Fitting a helical minibinder to an ABM domain-containing protein

This site on an ABM domain-containing protein from Alphaproteobacteria mixes hydrophobic side chains with charged groups and exposed backbone. A binder must cover the greasy surface while compensating any polar groups it takes away from water. The structures here are computed, and each outcome reflects a prediction about the interface rather than a measured affinity.

Target sequence: MTIPPSDQVQLVAYLVAKPGQEQALTDAITGIVPAVLTEPGCLAYSAHVSREHPGTIVMYEVWQDQAALDAHAKGASFTGLAAQFDTLLGEPLRIDLLRRIA

Starting minibinder, 83 residues: SDDDNLDDLILIIKIVNFIYYVRRFIRENIERNRHGHPHYSLALLRRIERVLRRLERAFAEEGPRAPEVKRLIREIKALIAAN

In silico complex, binder last:
Amino acid sequence: MTIPPSDQVQLVAYLVAKPGQEQALTDAITGIVPAVLTEPGCLAYSAHVSREHPGTIVMYEVWQDQAALDAHAKGASFTGLAAQFDTLLGEPLRIDLLRRIA
Amino acid sequence: SDDDNLDDLILIIKIVNFIYYVRRFIRENIERNRHGHPHYSLALLRRIERVLRRLERAFAEEGPRAPEVKRLIREIKALIAAN
Repeated sequence: MTIPPSDQVQLVAYLVAKPGQEQALTDAITGIVPAVLTEPGCLAYSAHVSREHPGTIVMYEVWQDQAALDAHAKGASFTGLAAQFDTLLGEPLRIDLLRRIA
Repeated sequence: SDDDNLDDLILIIKIVNFIYYVRRFIRENIERNRHGHPHYSLALLRRIERVLRRLERAFAEEGPRAPEVKRLIREIKALIAAN
């Protein structure tokens, strides 16, 4: 695997479902994945259920550059999902920006 | 301010989480009112909710750096602190 260009942005997002909202959160996230994958500059966008904490969805995302990620954050897919956070999430959205070391 | 130096993503996430916090705050305090243990009057909670709806609209229509978004966040914080 090659080291990505210095402009790329990698991140992990943690979405913790309210008790009883686990499937609804999963559906909301999986419902937007195809659209997000077509967004300009989206290089990776995958959703995972934490094996240790099954009510937690972990997103792994790679964006061509900061401008692509900023556009995603303002775009219809993310804003539509974020509008549901009060109903779906038991804690606020958490993002870890990453730097690749290997 | 420090917010002016943040990437748009980070600022957007901060605003999204602020909205989440305020909605949860309103819900919890309405529930306290229903159980006879209010910390905030229903009138104040309704006022906070109305300002929050304006914030949500300004954020969606004008973006995270709009002066109206910044003003509405300040107003909500002041209303919560005024108890």

Each round alters the running best, initially the starting design, and is compared with it. Residues belong to the binder unless marked as the target's.

Problem 1. What does the substitution Y20H, in helix 1, do?

Solution. The variant ranks far worse. Y20 lies against target F85, D86, L89, E91 and P92 and hydrogen-bonds to the backbone of target L89, G90 and E91. The histidine variant cannot be placed reliably, probably because its shorter side chain fails to reach that loop. Y20 stays.

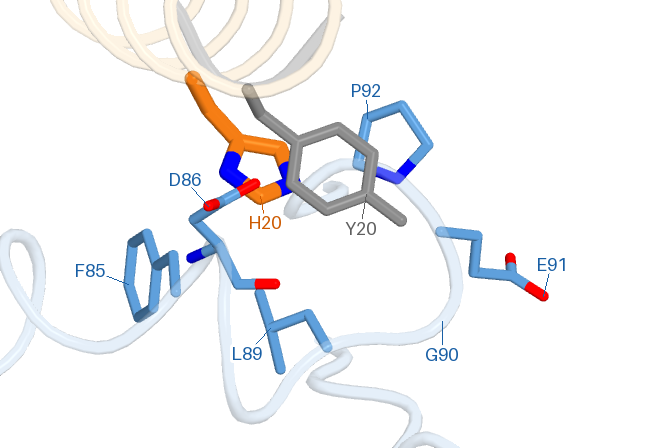
Y20H is shown with the old side chain gray, the new one orange, and target F85, D86 and L89 to P92 blue. These views use one predicted model apiece and draw its polar contacts as dashes; the description keeps to bonds found in a majority of the models.

Problem 2. How does N17Y, a helical turn earlier, fare?

Solution. It ranks far lower and is dropped. N17 touches target P92 and hydrogen-bonds to the backbone of target L93. With tyrosine the binding arrangement is uncertain, suggesting that a bulky ring cannot replace a compact amide so near the backbone.

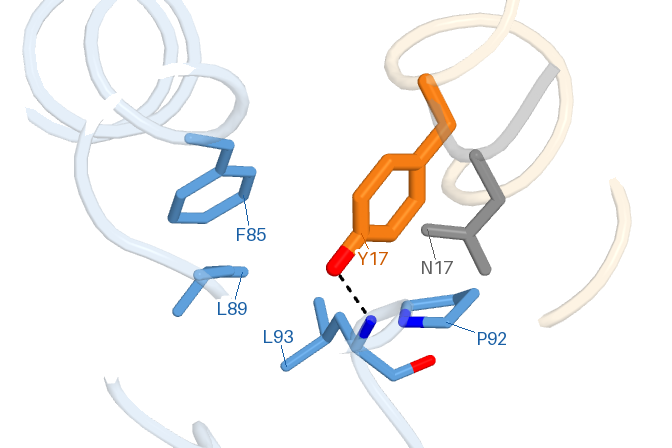
N17Y appears beside target F85, L89, P92 and L93.

Problem 3. What happens with Y20L, which puts an aliphatic side chain in helix 1?

Solution. The design is predicted to bind far more weakly, so Y20 remains. No dependable complex emerges. Leucine is hydrophobic but lacks tyrosine's reach and hydroxyl, which both substitutions here suggest the target loop needs.

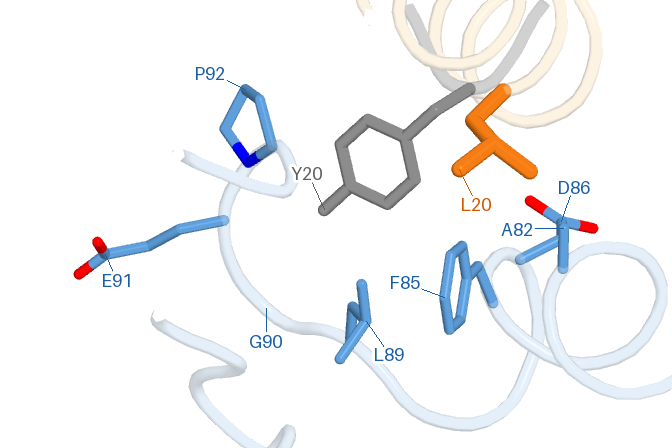
Y20L is drawn with target A82, F85, D86 and L89 to P92.

Problem 4. D8V removes a charge early in helix 1. What follows?

Solution. It ranks worse and is set aside. D8 sits near the like-charged target D70 but forms a salt bridge with target K74. Losing that bridge may cost more than easing the repulsion gains, although the variant's placement is uncertain.

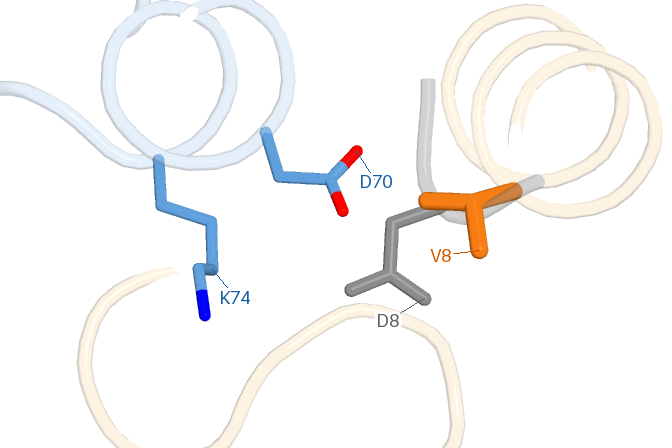
D8V is shown near target D70 and K74.

Problem 5. How does R23K, exchanging basic residues in helix 1, compare?

Solution. It ranks better and becomes the running best. R23 rests against target D86, while K23 keeps that contact and adds a salt bridge. Lysine's compact charged tip may meet the carboxylate more easily.

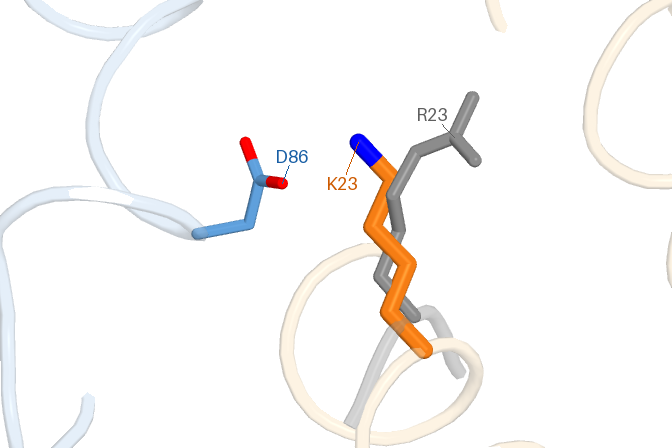
R23K appears with target D86.

Problem 6. What is the effect of V16P, midway along helix 1?

Solution. The variant ranks far lower, and V16 is kept. Valine covers target A82 and F85, whereas the proline variant has no trustworthy placement. Proline lacks a backbone amide hydrogen and probably distorts the binding helix.

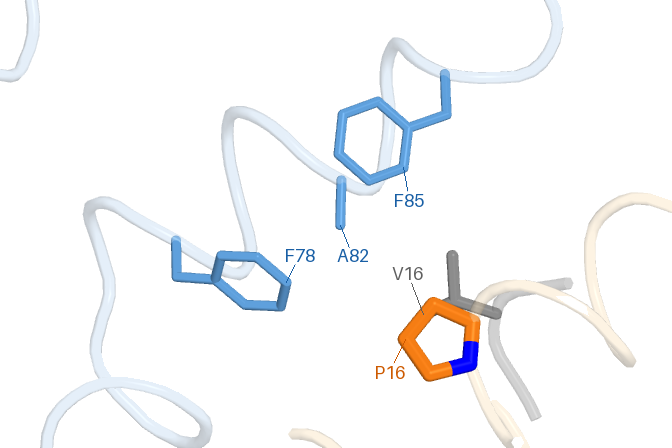
V16P is drawn beside target F78, A82 and F85.

Problem 7. Y21F removes a hydroxyl from helix 1. How does it rank?

Solution. It ranks far worse and is discarded. Y21 touches target P92, and with phenylalanine the complex becomes uncertain. The hydroxyl has no modelled bond to the target, so the contacts do not explain this result.

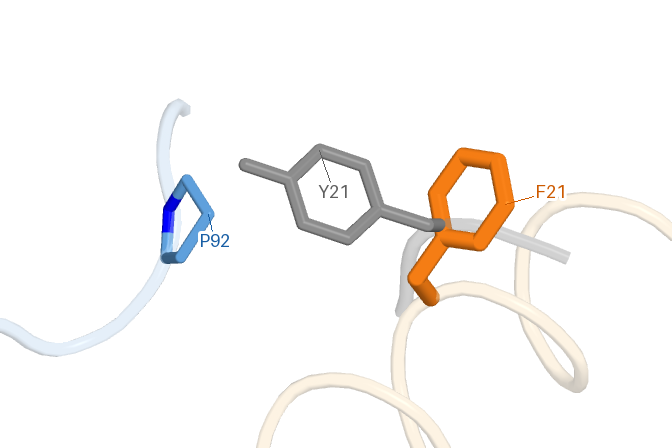
Y21F is shown with target P92.

Problem 8. What comes of N17M, which gives helix 1 a flexible, nonpolar side chain?

Solution. This design is predicted to bind far more weakly, and N17 stays. Its position on the target is unresolved. Methionine's side chain cannot reproduce the hydrogen bond to the target L93 backbone, so this result, like N17Y, points to the small amide's importance.

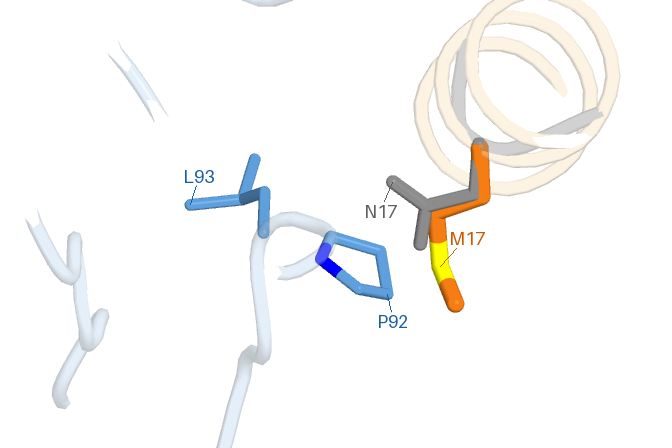
N17M is overlaid on the earlier design's pose beside target P92 and L93.

Problem 9. How does L9R, near the start of helix 1, perform?

Solution. It ranks far lower and is not kept. L9 contacts target L69, with a backbone hydrogen bond to target D70. Arginine yields no convincing complex, plausibly because it brings a charge into hydrophobic surroundings.

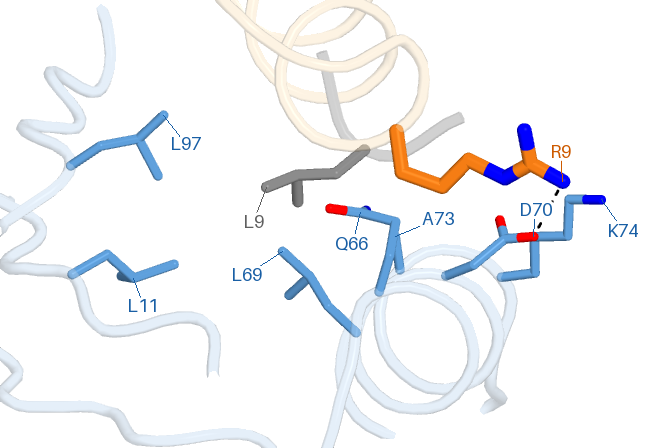
L9R appears among target L11, Q66, L69, D70, A73, K74 and L97.

Problem 10. What does I12Q, a turn further along, do?

Solution. The design ranks far worse, leaving I12 in place. Isoleucine nestles against target A73 and K74, while the glutamine variant finds no reliable seat. A polar amide probably suits the methyl group and lysine stem there poorly.

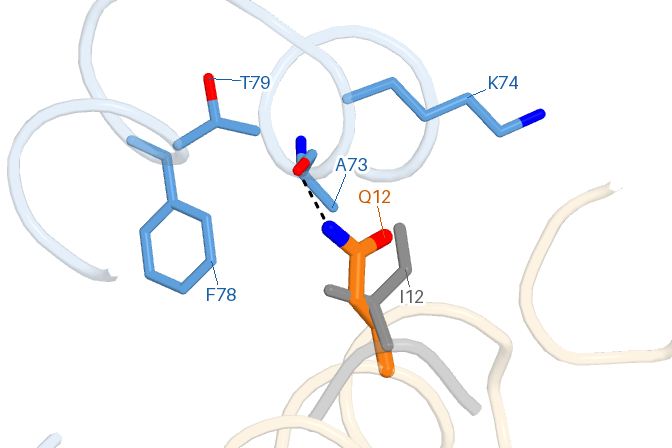
I12Q is drawn with target A73, K74, F78 and T79.

Problem 11. R24A shortens a side chain later in helix 1. What results?

Solution. It ranks far lower, so R24 is retained. Arginine only grazes target G90, yet the alanine variant cannot be positioned with confidence. So slight a contact does not account for so large a loss.

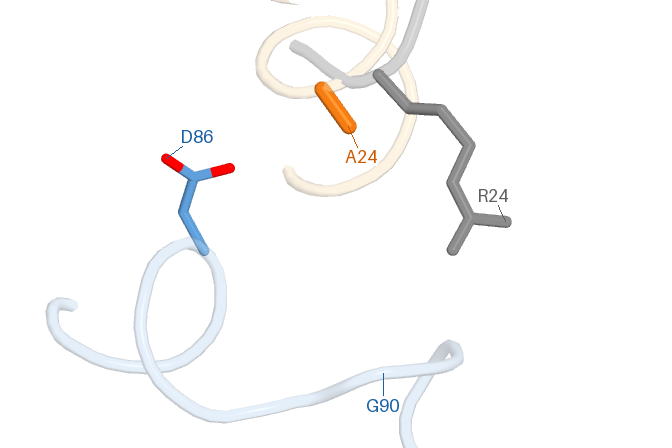
R24A is shown near target D86 and G90.

Problem 12. How does L9F, adding an aromatic ring to helix 1, fare?

Solution. It is predicted to bind far more tightly and joins K23 in the running best. F9 preserves the contact with target L69 and the backbone hydrogen bond, and now also presses against target L11, D70 and I95. Nearby, I10 gains contact with target L97. The ring appears to fill hydrophobic space that leucine leaves open.

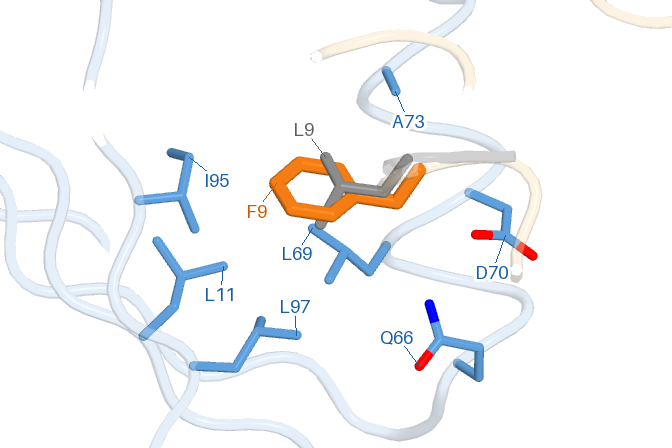
L9F appears among target L11, Q66, L69, D70, A73, I95 and L97.

Problem 13. What happens when D8R reverses a charge in helix 1?

Solution. The variant ranks worse, and D8 stays. R8 forms a salt bridge with target D70 but faces a like charge in target K74, aspartate's former partner. N5 replaces D7 against target Q66, and F9 gains target A73 and L97 but loses its backbone hydrogen bond. Together with D8V, this suggests that pairing with target K74 helps seat the helix.

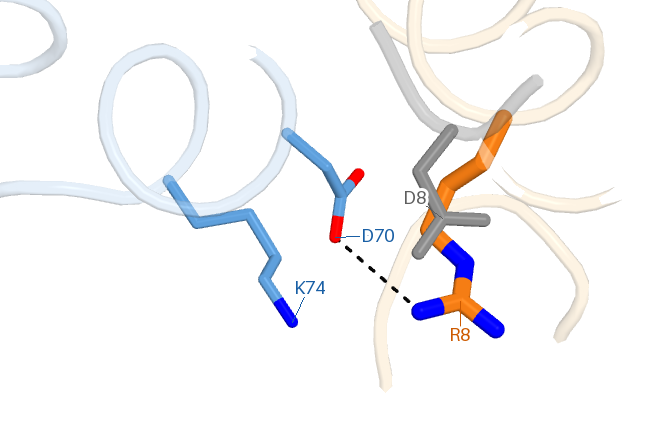
D8R is drawn with target D70 and K74.

Problem 14. How do F9L and I10L, neighbours in helix 1, fare together?

Solution. The pair ranks far lower, and neither is kept. L10 touches target L97 as I10 does. L9 retains target L69, I95 and the backbone hydrogen bond, but loses packing against target L11 and D70. Round 12 makes the missing ring the likely cause, though I10L is not tested alone.

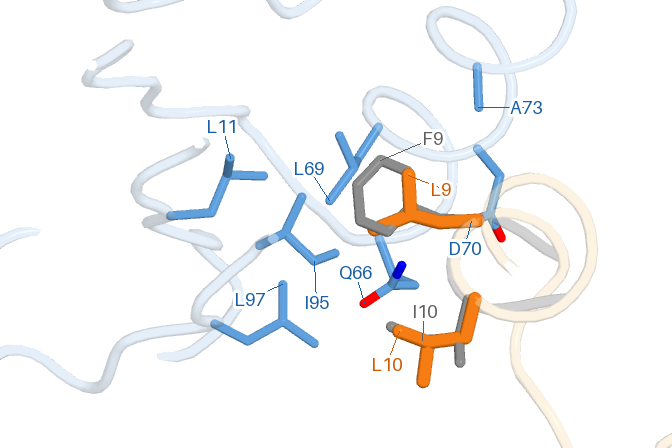
F9L and I10L are shown with target L11, Q66, L69, D70, A73, I95 and L97.

Problem 15. What does D7P do in the loop before helix 1?

Solution. It ranks about the same, so the running best keeps D7. Proline maintains the contact with target Q66 and removes a like charge near target D70. That repulsion may matter little in an exposed loop.

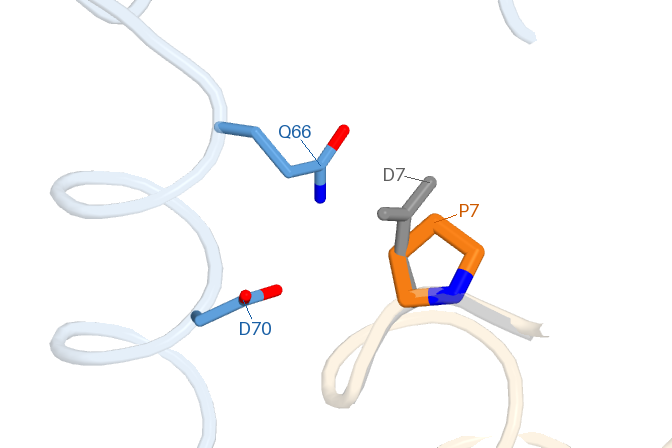
D7P appears beside target Q66 and D70.

Problem 16. What is the combined effect of I10E and Y21L, both in helix 1?

Solution. The design ranks higher, and both substitutions enter the running best. E10 keeps isoleucine's contact with target L97. L21 meets target P92, whereas Y21 by this stage has no consistent target contact. R27 loses its salt bridge to target D86. The added packing may help, but neither substitution can be credited alone.

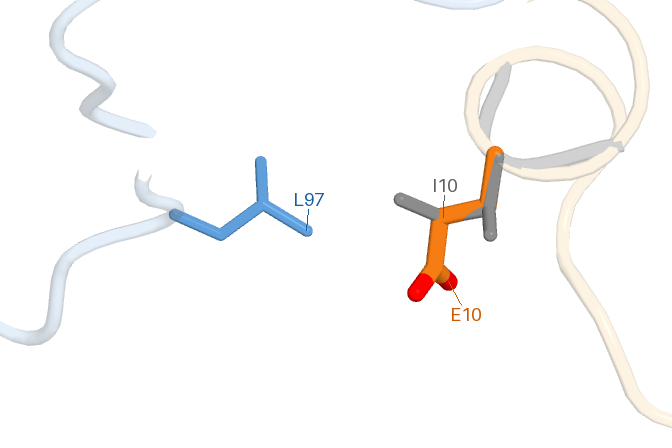
I10E is drawn beside target L97.

Problem 17. How does I12T, with a smaller branched side chain in helix 1, compare?

Solution. It is predicted to bind far more weakly, so I12 remains. Where isoleucine covers target A73 and K74, threonine merely brushes the alanine. D7 and D8 lose packing against target Q66 and D70, respectively, although F9 gains target A73 and R27 regains its salt bridge. As with I12Q, hydrophobic bulk seems to be what is missing.

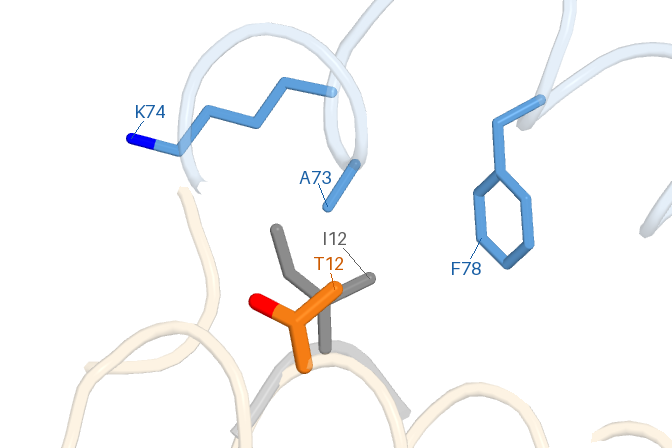
I12T is shown with target A73, K74 and F78.

The overall best design comes from round 16 and carries L9F, I10E, Y21L and R23K. It ranks far better than the start, and its interface is predicted with confidence.

Final sequence: SDDDNLDDFELIIKIVNFIYLVKRFIRENIERNRHGHPHYSLALLRRIERVLRRLERAFAEEGPRAPEVKRLIREIKALIAAN

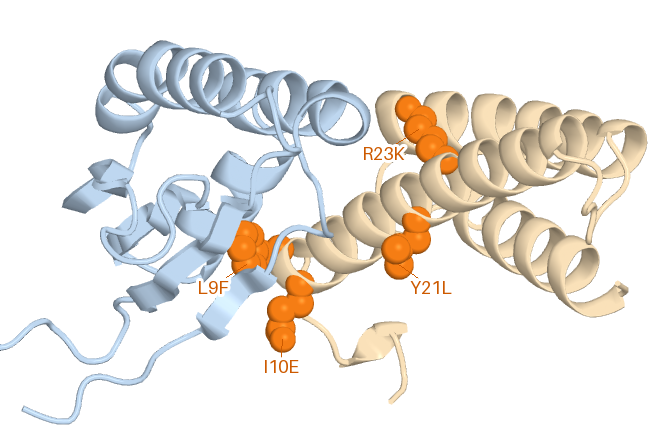
The whole final complex shows the target in pale blue and the binder in pale orange, with side chains that differ from the start as orange spheres.

For this target, the predictions favor an unbroken helix with a well-filled hydrophobic face. Phenylalanine at position 9 reaches target L11, L69, I95 and L97, isoleucine at 12 covers target A73 and K74, and valine at 16 meets target A82 and F85. I13, which is never varied, lies against target F78, L93 and I95.

They also favor precise polar partners for the target's loop backbone: the small amide of N17 and the long, hydroxyl-tipped ring of Y20. R24, which hydrogen-bonds to the backbone of target G90 in the final model, is worth keeping too. At the edges, aspartate at 8 suits target K74 and lysine at 23 suits target D86, although the latter pair touches without a salt bridge in the final model. E10 and L21 are supported only as a pair, and loop position 7 tolerates proline.

The predictions disfavor arginine or the smaller leucine at 9, polar side chains at 12, proline at 16, loss of the acid at 8, and the replacements tried for N17, Y20 and R24. Phenylalanine at 21 is also disfavored, for reasons the contacts leave open.